# Mutating a nanobody against a Pseudomonas HPt domain-containing protein

The target is an HPt domain-containing protein from an unclassified Pseudomonas.

Target sequence: MDSFFRYAQYHDVIFPDGMGDSKRLVAGFKGAECAVSAVKYLARGDRGRLLMFIQQVRSVNRSDVDVLLAAVDARDRIWVAKCAHKILGSAGVFKYESLVKHCGFMESACVNESWVVLVELSKRIKWLICQLDKSLAVLIAEEN

Starting nanobody, numbered sequentially rather than by an antibody scheme: EVQLVESGGGLVQAGGSLRLSCVASGITISSNWMAWYRQPPGNERDWVATIYGDRIAYADSVKGRFTVSRDNAKNTLYLQMNSLEPEDTATYYCWDNDNGIWGQGTLVTVSS

Computed backbone of the complex, before any changes:
């Protein structure tokens, strides 16, 4: 089993060197771009529905991250896997593919991977959700 | 009919305590992923605490002051709130994640 190698592949995607901030911002934006589009599509051009969906998505994402981090802090592999599965389901609905892949890997990693790996995965998942949250906040400002 | 009904809110002075109840009917919540949320006036709904089996997590802002518990015989979720501060003023909601159901909320007002 080469779980560390699979984790390293995700990690390498996250941390290009040098001017990685601009490339990371573009890649992070591309990763969140499909989720923003999915929210807009579900709203079907209704501004009130769009704002309601955005607020619901942001609220759920914030709580899901906080619960995931609590489970990691408690070193509870069963709970971590449950949290990752929950986030994966939400990310799949919005086609946030990078988040889906990270949550899927975290769920599998809970079986045998070290807590160093699980902690780093949780930080990456938090970062991905934070990027979506920022994109949704910009969208709210534009629609007001 | 399936519903969650919160109660126990009211007006309390800073430093005081309240216990909120969330009674479930039409469903059994004994092992469900349950949560408390709160919505301060004019603000978004914020997560407060989650319970899943024996697992409990709290938001940093309430840790050490609030306690979640569940009485399976009464099909009821509790939130014990101690050392209340004015910033705890909000409508408090019970959430059943397994069934996707919100309660209607109970208002807590903390005066200085």

All the structures and binding outcomes below are computed predictions, and none has been measured.

## Round 1: Gly53Glu

The Gly53Glu variant's predicted affinity is lower than that of the starting design, our initial template. Gly53, in the binder's CDR2, has no stable contact with the target, and the glutamate variant cannot be placed reliably, so contacts do not explain the drop. The loop may need glycine's backbone freedom.

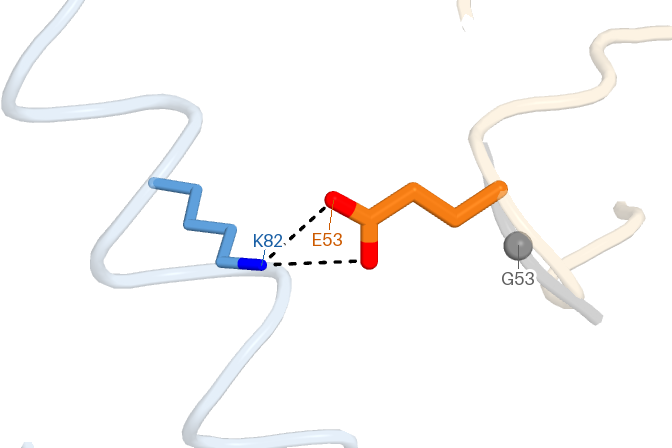
Gly53Glu with target Lys82, showing the old residue in gray, the new one in orange and the target in blue. Throughout, dashed lines are the polar contacts of just the one model drawn; the text follows the consensus of the predictions, so the two can differ.

## Round 2: Asn97Ile

For Asn97Ile, modelled binding is lower. Asn97, in CDR3, only grazes target Lys86, and with isoleucine the binding geometry becomes uncertain. Such a light contact explains little, though a branched hydrocarbon may be a poor substitute for a polar amide here.

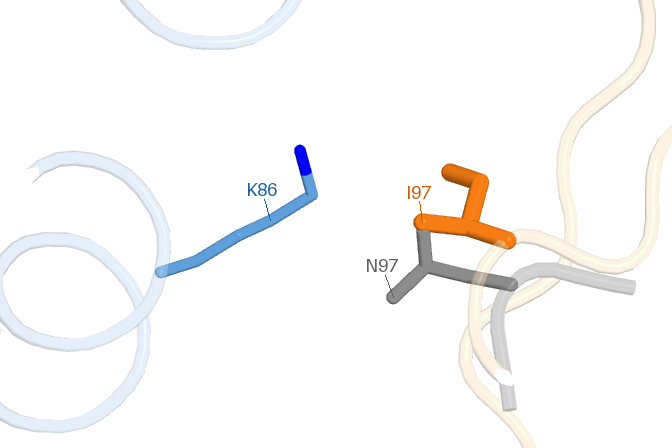
Asn97Ile shown with target Lys86.

## Round 3: Arg55Ser

With Arg55Ser, the binder is predicted to underperform the template by a wide margin. Arg55, in CDR2, forms a salt bridge with target Asp76 and lies against Asp76, Ile78 and Trp79. The serine variant finds no dependable position on the target, probably because serine has neither the charge to pair with the aspartate nor the length to cover its hydrophobic neighbours.

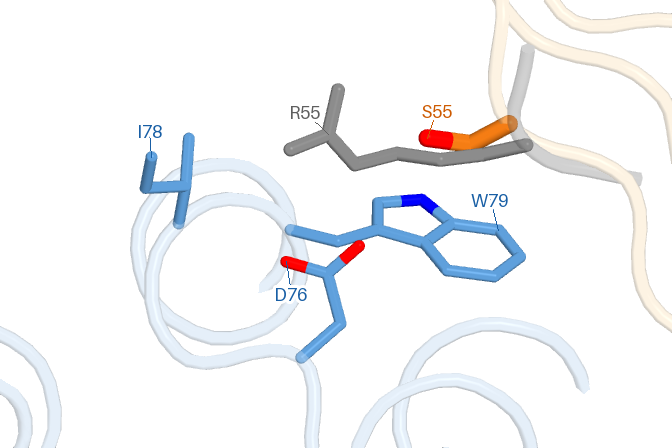
Arg55Ser with target Asp76, Ile78 and Trp79.

## Round 4: Thr50Asp

The Thr50Asp variant's computed affinity is far below the template's. Thr50, in CDR2, brushes target Val67, while the aspartate variant has no clear binding mode. A likely cost is stripping water from a charged group beside a nonpolar side chain that offers nothing in return.

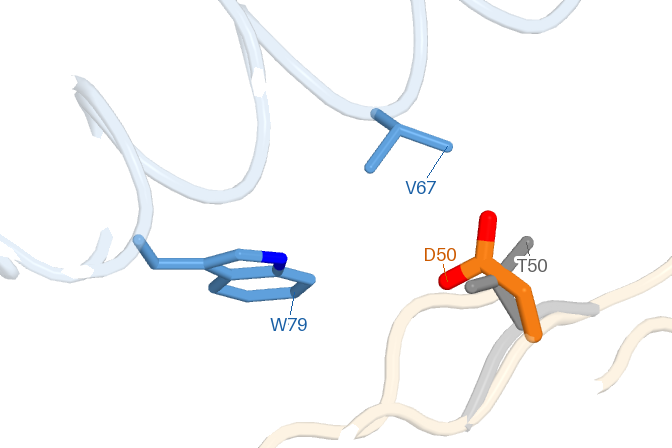
Thr50Asp laid onto the template's pose, with target Val67 and Trp79.

## Round 5: Trp33Asp

For Trp33Asp, predicted binding is much lower. The binder's CDR1 tryptophan rests against target Val67, Lys82 and Lys86, and no trustworthy complex emerges with aspartate. The two lysines might seem to invite an acid, but a short carboxylate could end up near the valine without reaching either.

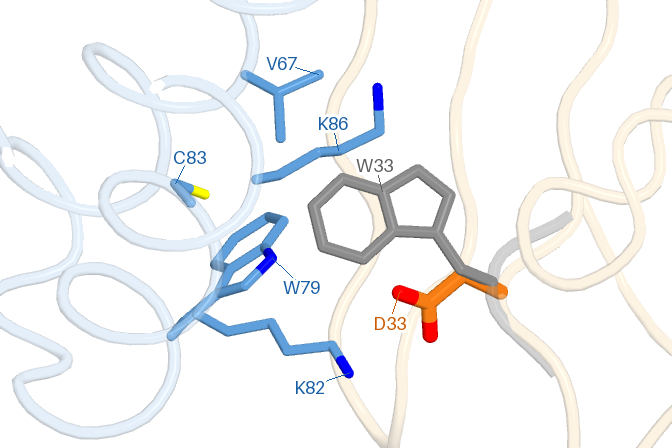
Trp33Asp overlaid on the template's pose, with target Val67, Trp79, Lys82, Cys83 and Lys86.

## Round 6: Arg55Pro

Carrying Arg55Pro, the binder is expected to fall far short of the template. The variant's placement is unresolved. Proline cannot reproduce arginine's salt bridge to target Asp76 or its reach across Ile78 and Trp79, and its ring may also strain the CDR2 backbone.

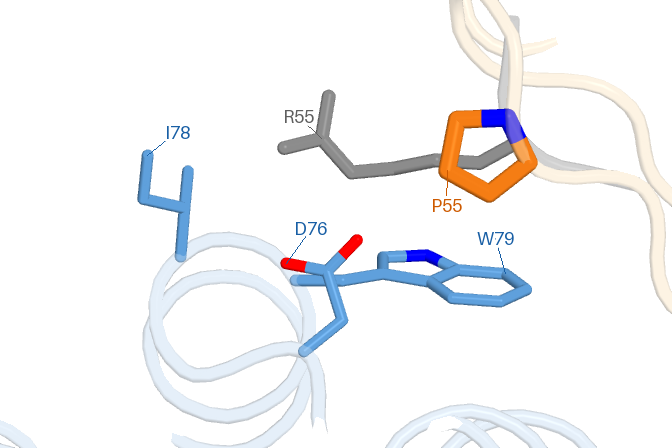
Arg55Pro laid onto the template's pose, with target Asp76, Ile78 and Trp79.

## Round 7: Arg55Gln

The Arg55Gln variant's modelled affinity is far lower than the template's. Again, there is no reliable complex to inspect. Glutamine keeps some of arginine's length and can donate hydrogen bonds, but it is neutral, which suggests that polarity alone cannot replace the charge pairing with target Asp76.

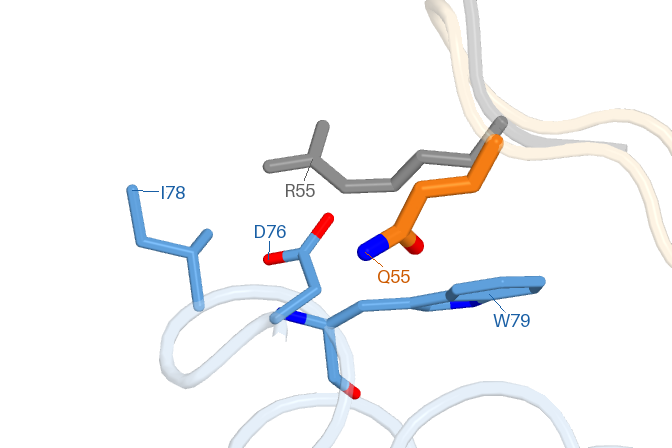
Arg55Gln superimposed on the template's pose, with target Asp76, Ile78 and Trp79.

## Round 8: Thr50Ala

For Thr50Ala, computed binding is lower, so the starting design remains the template. Threonine's light touch on target Val67 gives way to an uncertain arrangement. Alanine costs less than aspartate did, which would fit a site that benefits from threonine's shape or hydroxyl and also penalizes negative charge.

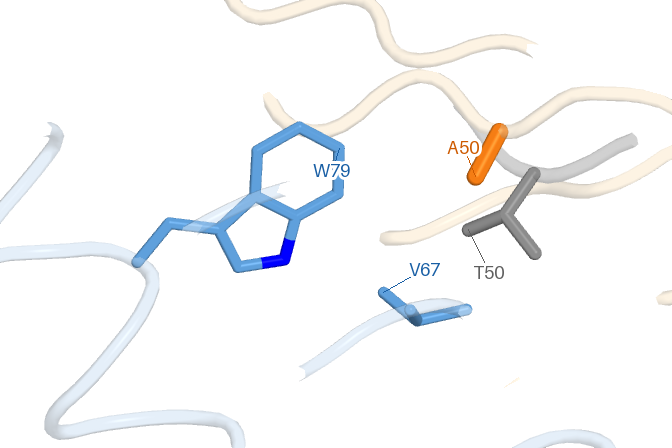
Thr50Ala with target Val67 and Trp79.

## Round 9: Trp33Gln

With Trp33Gln, the binder is predicted to outperform the template, and the mutation is carried forward. Where tryptophan touched target Val67, Lys82 and Lys86, glutamine keeps only Val67, and the nanobody shifts on the target.

In the binder's framework, Tyr37 gains a hydrogen bond to target Asp66, while Trp47 leaves target Ser63 and Val67 for Ala70. In CDR3, Trp95 picks up packing against target Val60. The benefit plausibly comes from this resettling. Since aspartate fared badly here, shrinking the side chain is not enough, and glutamine's neutrality or extra reach probably matters.

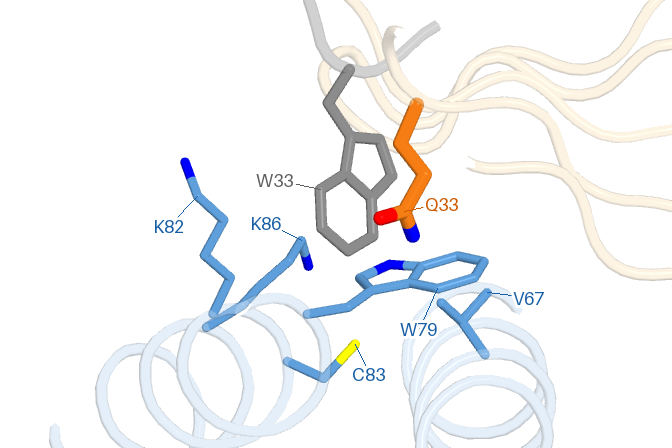
Trp33Gln with target Val67, Trp79, Lys82, Cys83 and Lys86.

## Round 10: Gly100Ala

The Gly100Ala variant's predicted affinity is higher than that of the Gln33 template, and it becomes the new template. Gly100, in CDR3, made a backbone hydrogen bond to target Gln56, whereas alanine just skims Gln56 and Val60. Elsewhere, binder Arg45 gains a backbone hydrogen bond with target Arg62. That bond may contribute, and alanine may also steady the loop by narrowing its range of conformations.

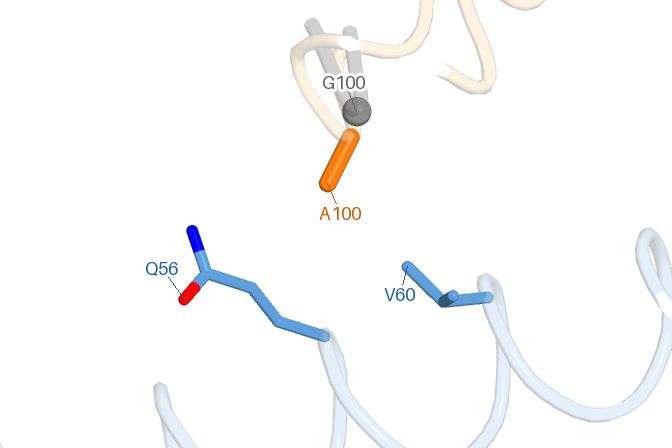
Gly100Ala with target Gln56 and Val60.

## Round 11: Ala100Tyr

For Ala100Tyr, modelled binding is much lower, so Ala100 stays. Tyrosine makes fuller contact with target Val60 than alanine does, and binder Glu44 gains a salt bridge to target Arg62. However, binder Trp102 loses its hydrogen bond to target Ser59. The large ring may push this part of the interface out of alignment, at a cost the added contacts do not repay.

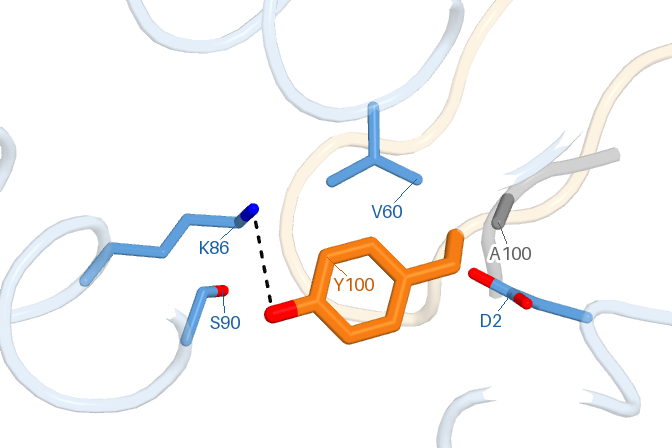
Ala100Tyr with target Asp2, Val60, Lys86 and Ser90.

## Round 12: Tyr52Asp

With Tyr52Asp, the binder is expected to outperform the template by a wide margin, and this variant takes its place. The CDR2 tyrosine leaned on target Lys82. Aspartate instead sits against target Trp79 and hydrogen bonds to it, a sensible pairing because the indole NH is a donor and a carboxylate is a strong acceptor. Binder Asn97 loses a hydrogen bond to target Ser63, apparently an affordable trade.

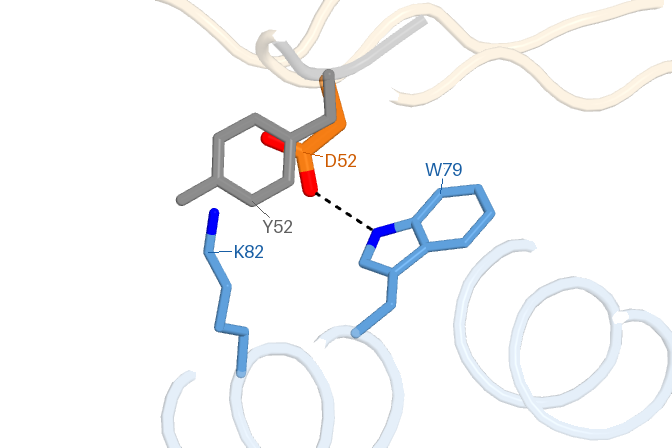
Tyr52Asp with target Trp79 and Lys82.

## Round 13: Asp52Ser

The Asp52Ser variant's computed affinity is lower than the template's, so Asp52 is kept. Serine loses the hydrogen bond to target Trp79 and hardly reaches the ring. This suggests that aspartate's own interaction contributes to the previous gain, beyond any effect of removing tyrosine's bulk.

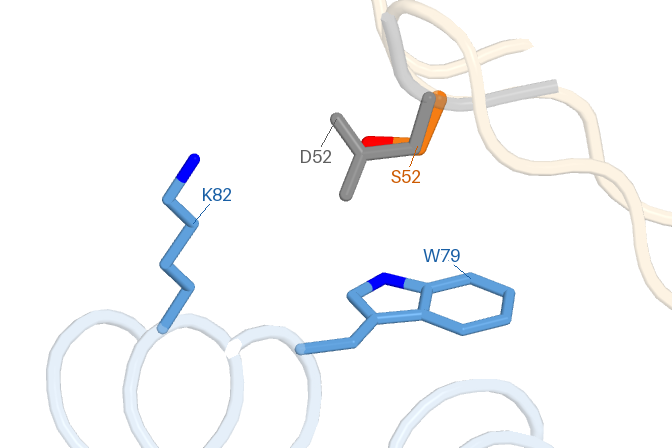
Asp52Ser with target Trp79 and Lys82.

## Round 14: Asn97Tyr

For Asn97Tyr, predicted binding is far lower. In the current template, binder Asn97 hydrogen bonds to target Asp64, while the tyrosine variant has no convincing placement. The ring may be too large to fit where the amide does. Isoleucine also lost ground on the starting template, consistent with a preference for a compact polar residue.

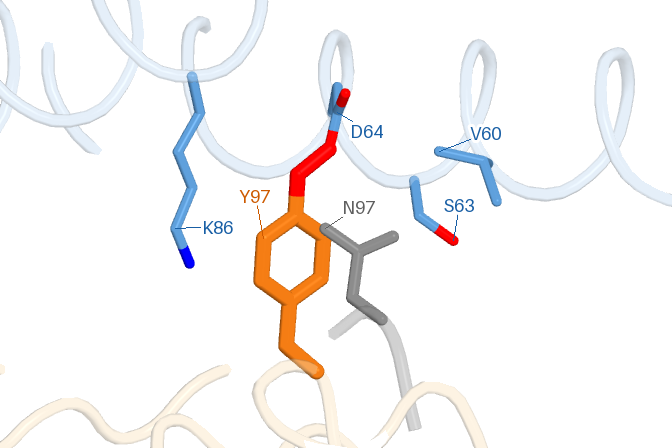
Asn97Tyr with target Val60, Ser63, Asp64 and Lys86.

## Round 15: Arg55Lys

With Arg55Lys, the binder is predicted to underperform the template. Lysine preserves the salt bridge to target Asp76 and the packing against Trp79, but loses Ile78. The drop is smaller than with serine, proline or glutamine, although those were tried on the starting template. Positive charge seems to do much of the work, with arginine's broader tip adding useful packing.

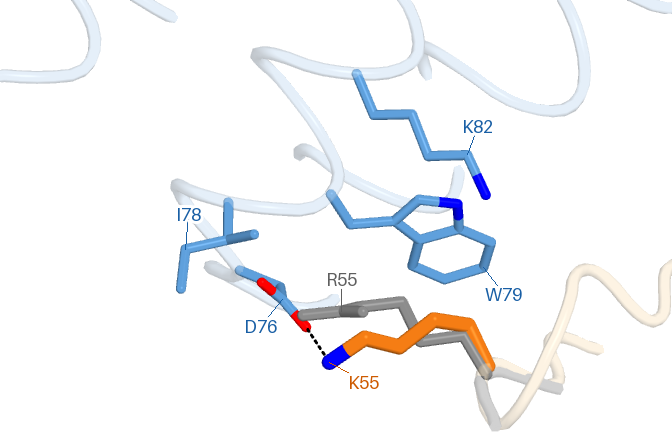
Arg55Lys with target Asp76, Ile78, Trp79 and Lys82.

## The final design

The best design carries Trp33Gln, Tyr52Asp and Gly100Ala. It is predicted to bind far better than the starting nanobody, and its interface is modelled with confidence.

Final sequence: EVQLVESGGGLVQAGGSLRLSCVASGITISSNQMAWYRQPPGNERDWVATIDGDRIAYADSVKGRFTVSRDNAKNTLYLQMNSLEPEDTATYYCWDNDNAIWGQGTLVTVSS

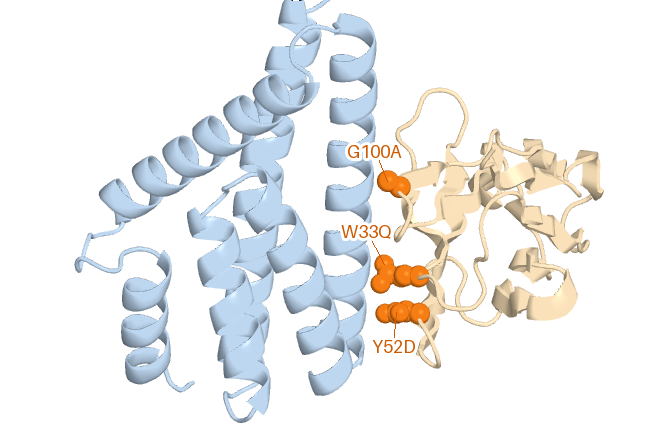
The whole final complex, with the target in pale blue, the binder in pale orange and the side chains that differ from the start as orange spheres.

## What this target wants from a binder

The predictions favor a CDR2 arranged around target Trp79 and Asp76. Binder position 52 does best with a short hydrogen bond acceptor, aspartate, against the tryptophan. Position 55 does best with arginine, which pairs with target Asp76 while covering Ile78 and Trp79. Binder Ala57 also rests on that tryptophan. Against target Val67, the preference is for neutral side chains of moderate size, the binder's Gln33 and Thr50.

In CDR3, the predictions favor a compact amide at 97, bonding to target Asp64, and a small alanine at 100. Aromatic binder residues complete the interface: Trp95 covers target Ser59, Val60 and Ser63 and hydrogen bonds to Ser63, Trp102 bonds to target Ser59, Tyr37 bonds to target Asp66, and Trp47 lies against target Asp66 and Ala70. These aromatics and Ala57 were never mutated, so their importance is inferred from contacts alone.

On the binder, the predictions argue most strongly against losing the positive charge at 55, placing aspartate at 33 or 50, and placing tyrosine at 97 or 100. They also disfavor Ala50, Ser52, Glu53, Lys55 and Ile97. An added acid is favored only at 52, where it has a specific hydrogen bond partner on the target.